# Interface mutations in a minibinder against a DUF5666 domain

The binder covered a surface of short strands and adjoining loops on a DUF5666 domain-containing protein from Bacteria candidate phyla, where nonpolar side chains lay among acidic ones. It was a 76-residue minibinder that met this surface with two helices. All structures and binding changes were computational predictions, not laboratory measurements.

Target sequence: MTNTDKWEKVEMAPTWDFEESSEMIGTFIITEDKVGPNESKMHTFDVEGSIFGVWGNTVLDDRLKQVQPGDKAKIVYVGLEKSEKSGREYKNFEVYRSKKIGKSDES

Starting binder: QRFPGAEAFRIPFDRNQPEEDRALVIRFLRFLERFRGVVWEPDRGRVVIYVDPGAPRVARLVRQFRDAFDRRRRAQ

A model of the two together, with the target as the first chain:
């Protein structure tokens, strides 16, 4: 008998619920690869001082390629869409990056 | 507090860096607080992150961040 106790790890940062709020604005920190049983990506952001994860998909991962650690970004969940090629549903997103060049005293 | 056989990663962190670069390092360190098998400490112009050999996923994250941070600094 090798499992004598049940231990509960701190699982992860909370994930952003786009169903509750379709728009997330935060500072990109890092992407973690191969997260969970489906080996998905998890994109981590600082949203107003709190850390949130954003689950990736093919669309979102591709659009986030232009976002570097430290960039302020906005992610907008557009909704479920169907691929005309495969007929499968996917979550669609729009991604915007802040154009901050040089120093700013904005808070 | 270090782990036996820990891998060490050094990230620039000093008072003369741009404020936004220092803030990014702090954000990453706060992200790391959710993981086991990692600790860090300041070391004269750097932060040294120690990762337990039993936590290879964390080591990959730290290496990934360090490399991206280096690229960011060179682009400035």
């Amino acid at each position: 008998m090798t499992n004598t106790d049940k231990w509960e790890k701190v699982e992860m940062a909370p994930t952003w619920d786009f169903e509750e709020s379709s728009e997330m604005i935060g500072t990109f920190i890092i992407t973690e690869d191969k997260v969970g049983p489906n080996e998905s990506k998890m994109h981590t952001f600082d949203v107003e001082g709190s850390i949130f994860g954003v689950w990736g998909n093919t669309v979102l991962d591709d659009r986030l390629k232009q976002v570097q650690p430290g960039d302020k970004a906005k992610i907008v969940y557009v909704g479920l869409e169907k691929s005309e090629k495969s007929g499968r549903e996917y979550k669609n997103f729009e991604v915007y990056r802040s154009k901050k060049i040089g120093k700013s005293d904005e808070s | 507090q270090r782990f036996p056989g820990a891998e060490a990663f050094r990230i620039p962190f000093d008072r003369n860096q741009p404020e936004e670069d220092r803030a990014l390092v702090i954000r990453f360190l706060r992200f790391l607080e959710r993981f086991r098998g990692v600790v860090w400490e300041p070391d004269r112009g750097r932060v040294v992150i120690y990762v337990d050999p039993g936590a290879p996923r964390v080591a990959r994250l730290v290496r990934q961040f360090r490399d991206a941070f280096d690229r960011r600094r060179r682009a400035q």

Each round mutated the running best, initially the starting binder, and was compared with it.

## The helical face over the target strands

In round 1, F28M+Q64F was predicted to lower binding sharply. Binder F28, in helix 1, had packed against target I29 and I30, while Q64, in helix 2, had touched target I30 and hydrogen-bonded to the T31 backbone. Phenylalanine cannot supply that bond, but the variant had no reliable pose, and neither mutation could be singled out.

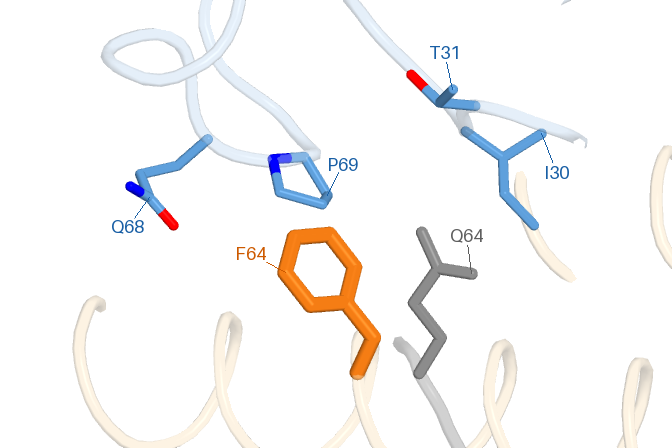
Q64F beside target I30, T31, Q68 and P69, with the old side chain gray, the new one orange and target residues blue. Only one of the repeated predictions is pictured each time, with dashes for its possible hydrogen bonds; the text follows the consensus of the predictions, so the two can differ.

In round 2, L24S+R34L seemed to hurt predicted binding severely. In helix 1, L24 had rested on target P69 and G70, and R34 on target A13. The pair removed a nonpolar side chain and a positive charge together, and the binder could no longer be placed with confidence.

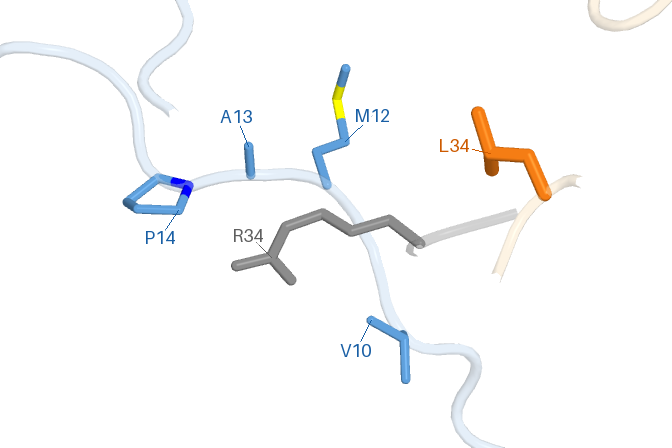
R34L overlaid on the earlier pose, near target V10, M12, A13 and P14.

With E20A in round 3, predicted binding went down. Binder E20, in helix 1, had only grazed target K103, and alanine made no lasting contact. So faint a contact explained little, although attraction to nearby lysines may have been lost.

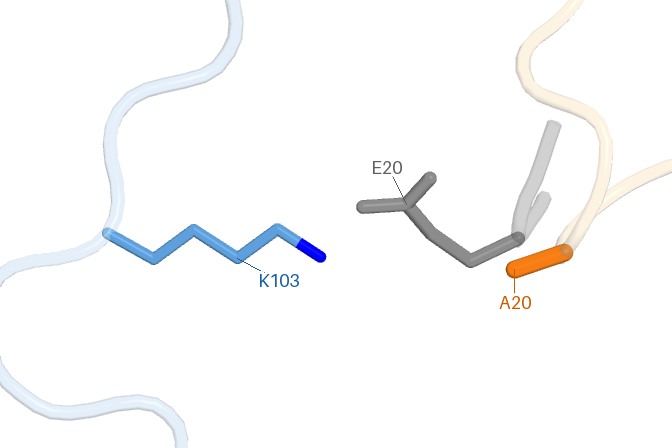
E20A near target K103.

For modelled binding, F31Y in round 4 was strongly detrimental. Binder F31, in helix 1, had packed on target I30 and T44, and tyrosine gave no dependable pose. The added hydroxyl probably fitted poorly at a site suited to a plain aromatic ring.

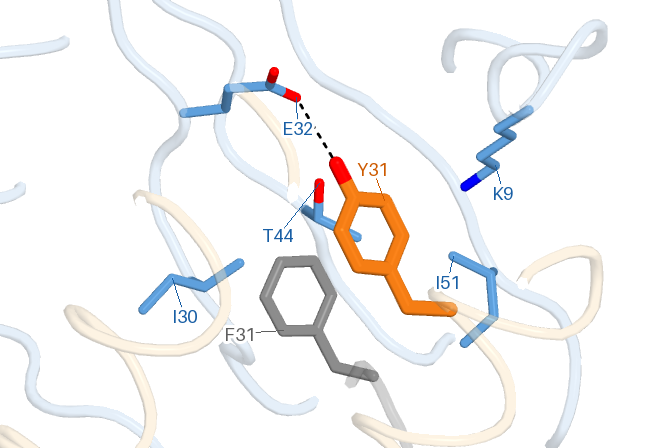
F31Y among target K9, I30, E32, T44 and I51.

## Charged positions around the strands

In round 5, Q64K was predicted to raise binding, and it entered the running best. Lysine retained the packing on target I30 and the hydrogen bond to the T31 backbone, and added a salt bridge to target D33. It apparently did the work of glutamine while also complementing an acidic neighbor.

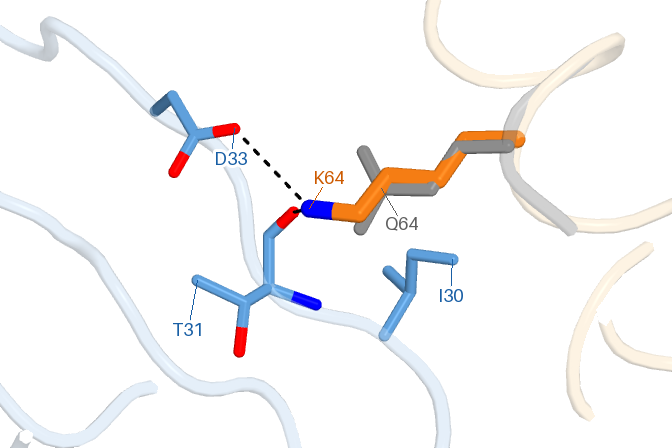
Q64K with target I30, T31 and D33.

In round 6, F35I+R36E appeared to harm computed binding. In the loop after helix 1, F35 had brushed target E32, and R36 had brushed target E8 and K9. Isoleucine made no persistent contact, and glutamate only just reached target K6. Salt bridges from binder R30 to target D46 and binder R57 to target E32 appeared, but binder F31 lost its packing on E32.

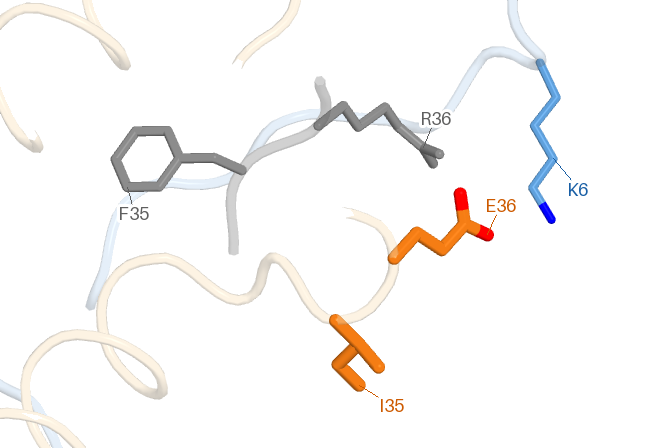
F35I+R36E near target K6, with the old binder overlaid on the new pose.

With R27A in round 7, predicted binding went up, and the mutation was carried forward. Binder R27, in helix 1, had packed on target T27, I29 and D46 and formed a salt bridge with D46. Alanine kept only the packing on I29 and D46. A small side chain may have seated the helix more comfortably, and a like-charge approach between binder R72 and target K100 also disappeared.

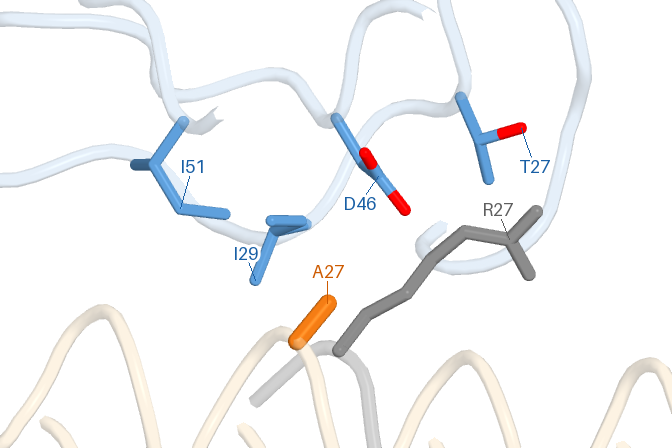
R27A with target T27, I29, D46 and I51.

F3V+R72E, in round 8, was detrimental to modelled binding. Position 3, in a binder loop, had no stable target contact before or after. In helix 2, R72 had packed on target G70, whereas glutamate lay close to target D71. Repulsion between the acids was a plausible cause, though it was not tested separately.

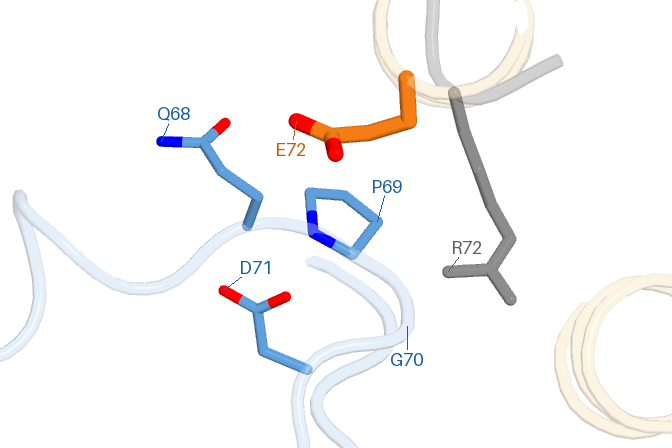
R72E beside target Q68, P69, G70 and D71.

In round 9, R34F was predicted to reduce binding. Binder R34 had by then formed a salt bridge with target E32, while the replacement ring scarcely reached target V10. Binder R57 paired with E32 instead and F31 gained target I51, but F31 lost E32 and binder L61 lost target I30. In this setting, the ring seemed to find little to pack against.

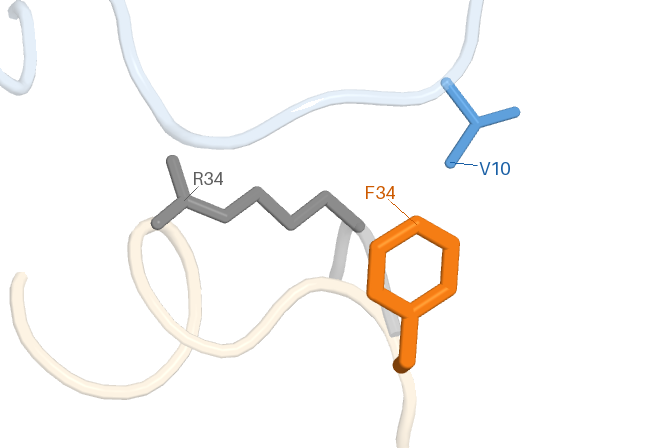
R34F near target V10, with the old binder overlaid on the new pose.

## Nonpolar packing along helix 1

In round 10, R2I+L24S seemed to hurt predicted binding greatly. Loop position 2 made no sustained target contact as either residue. Serine at 24 gave up leucine's packing on target P69 and G70 and merely skimmed G70, although binder F65 gained P69. Both variants carrying L24S had fared badly, which suggested a need for nonpolar bulk there, but the mutation was never tested alone.

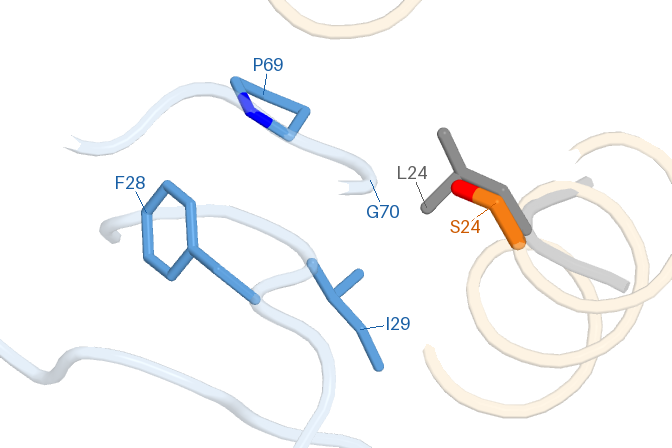
L24S with target F28, I29, P69 and G70.

With F28M alone in round 11, computed binding fell. Methionine kept the contact with target I29 but lost I30. Binder F65 picked up I30, and R72 bonded to the target P69 backbone, without making up the difference. The broad ring probably covered the isoleucines better than a flexible chain.

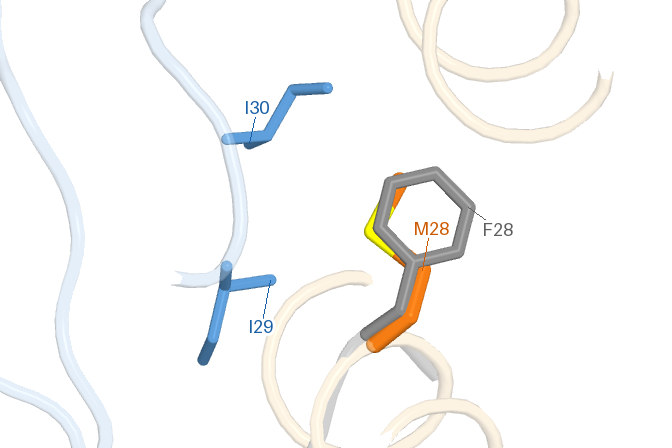
F28M against target I29 and I30.

R30K+R34F, in round 12, was beneficial for modelled binding, and both mutations joined the running best. In helix 1, K30 preserved arginine's hydrogen bond to the target G49 backbone and its packing on I51. The pose shifted, and F34 exchanged the salt bridge with target E32 for packing on target M12, A13, P14 and I51. Binder F31 gained target A13 and I51 but lost E32, R36 gained target K9, and binder F28 lost target I30.

Because R34F alone had lowered predicted binding in the same background, its value appeared to depend on K30. The smaller lysine may have let the ring reach this nonpolar patch, although R30K was not tested by itself.

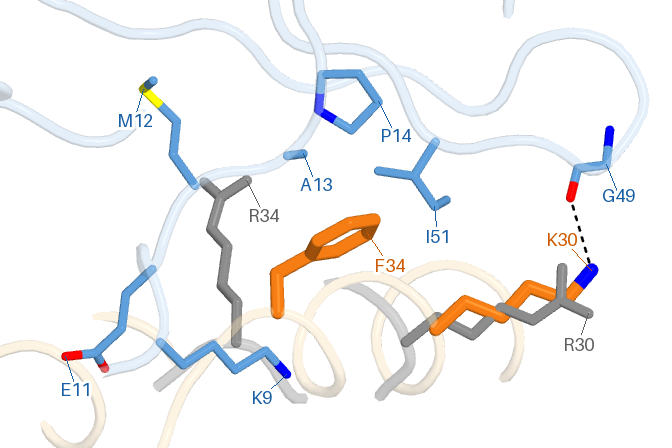
R30K+R34F with target K9, E11, M12, A13, P14, G49 and I51.

In round 13, F31M+R72H was predicted to weaken binding drastically. Binder F31 had spanned target A13, I30, T44 and I51, and R72 had hydrogen-bonded to the target P69 backbone. No trustworthy pose remained. The result agreed with a need for phenylalanine at 31, but the shorter histidine could also have contributed.

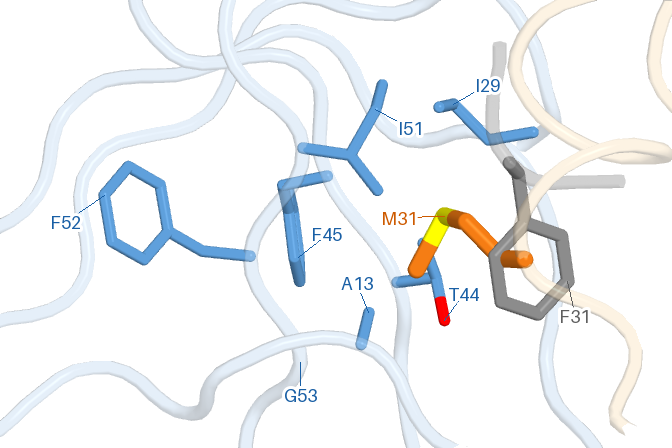
F31M overlaid on the earlier pose, among target A13, I29, T44, F45, I51, F52 and G53.

## Contacts around the central patch

In round 14, E20D+F65M appeared very harmful to computed binding. Binder E20 had formed a salt bridge with target K100, and F65, in helix 2, had packed on target I29. A shorter acid or a missing ring could each have mattered, and the uncertain pose did not distinguish them.

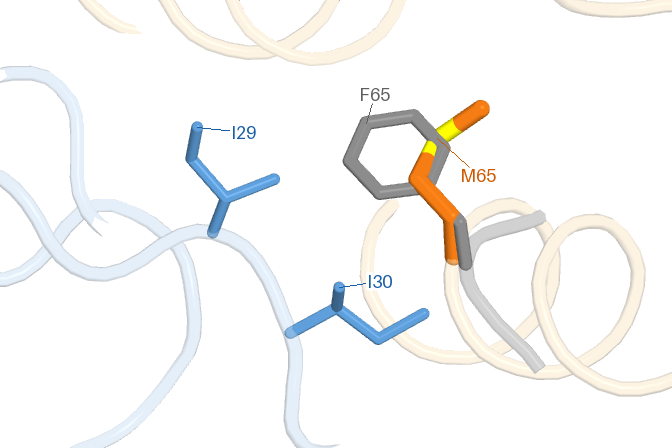
F65M overlaid on the earlier pose, beside target I29 and I30.

With K30L in round 15, predicted binding dropped steeply, and no clear pose emerged. Leucine might still pack on target I51, but its side chain cannot hydrogen-bond to the G49 backbone as lysine and arginine had. The position appeared to need a long chain ending in a donor.

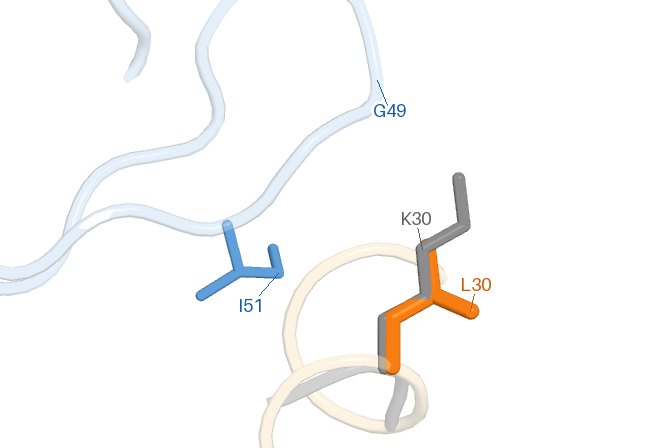
K30L overlaid on the earlier pose, near target G49 and I51.

A27R+F35A, in round 16, was highly detrimental to modelled binding. Arginine restored the salt bridge with target D46 and touched I51, but lost alanine's contact with I29. Truncating binder F35 removed its packing on target E11. The pose moved, with binder F34 leaving target M12 and A13 and K30 leaving I51. Crowding at 27 would fit round 7, though F35A may have shared responsibility.

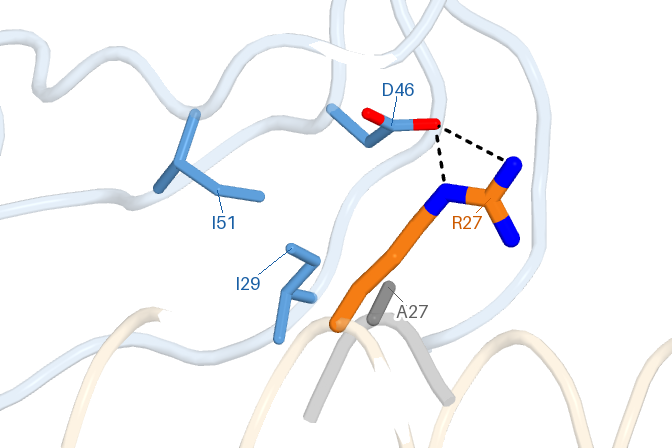
A27R with target I29, D46 and I51.

In round 17, R57N was predicted to cut binding substantially. From helix 2, R57 had bonded to the target E11 backbone and both packed and formed a salt bridge with target E32. The short, neutral asparagine held no contact. As the pose shifted, binder F31 lost target A13 and I51 and F34 lost M12, suggesting that arginine had helped hold these rings in place.

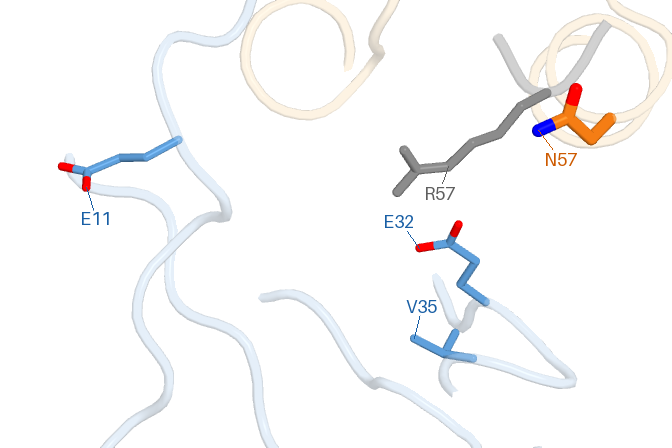
R57N near target E11, E32 and V35.

In round 18, F34E seemed to hurt predicted binding badly. Glutamate still touched target M12 and A13 and bonded to the A13 backbone, but lost P14 and I51. Binder F31 also lost target A13, and R36 lost its packing on target K9 and backbone bond to E11. One new hydrogen bond apparently could not offset placing a charge on a nonpolar patch.

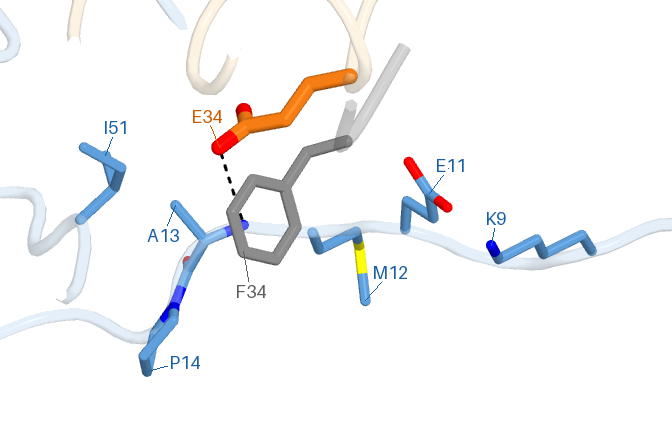
F34E with target K9, E11, M12, A13, P14 and I51.

## The interface as a whole

The best design was the round 12 variant, carrying R27A+R30K+R34F+Q64K. Its interface was modelled with confidence, and its predicted binding was far better than that of the starting binder.

Final binder: QRFPGAEAFRIPFDRNQPEEDRALVIAFLKFLEFFRGVVWEPDRGRVVIYVDPGAPRVARLVRKFRDAFDRRRRAQ

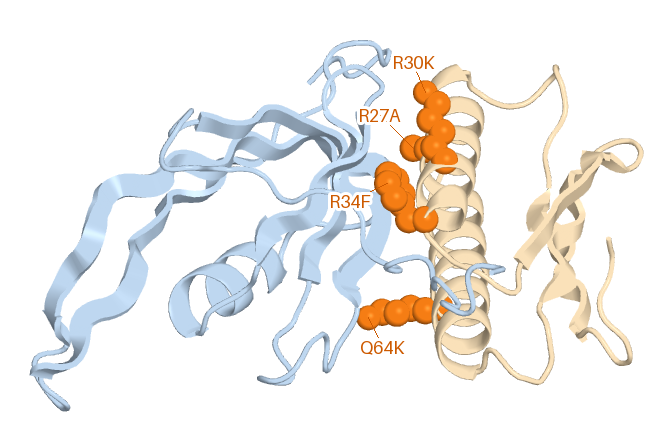
The final complex, with the target pale blue, the binder pale orange and side chains that differ from the start as orange spheres.

The predictions favored a nonpolar binder face with F28 on target I29, F31 across target A13, I30, T44 and I51, and F34, when accompanied by K30, on the target M12–P14 loop. A small residue suited binder position 27. Binder L24, F35 and F65 added packing, although they were changed only in pairs.

Around this face, the predictions favored long charged side chains: binder K30 reaching the target G49 backbone, R57 reaching target E11 and E32, E20 near target K100, and K64 bonding to the target T31 backbone. The salt bridge from K64 to target D33 was not evident in the final model. They disfavored a hydroxyl on ring 31, methionine at 28, leucine at 30, an acid at 34 and shortened side chains at 20 or 57. Less certainly, they argued against serine at 24 and an acid at 72 beside target D71.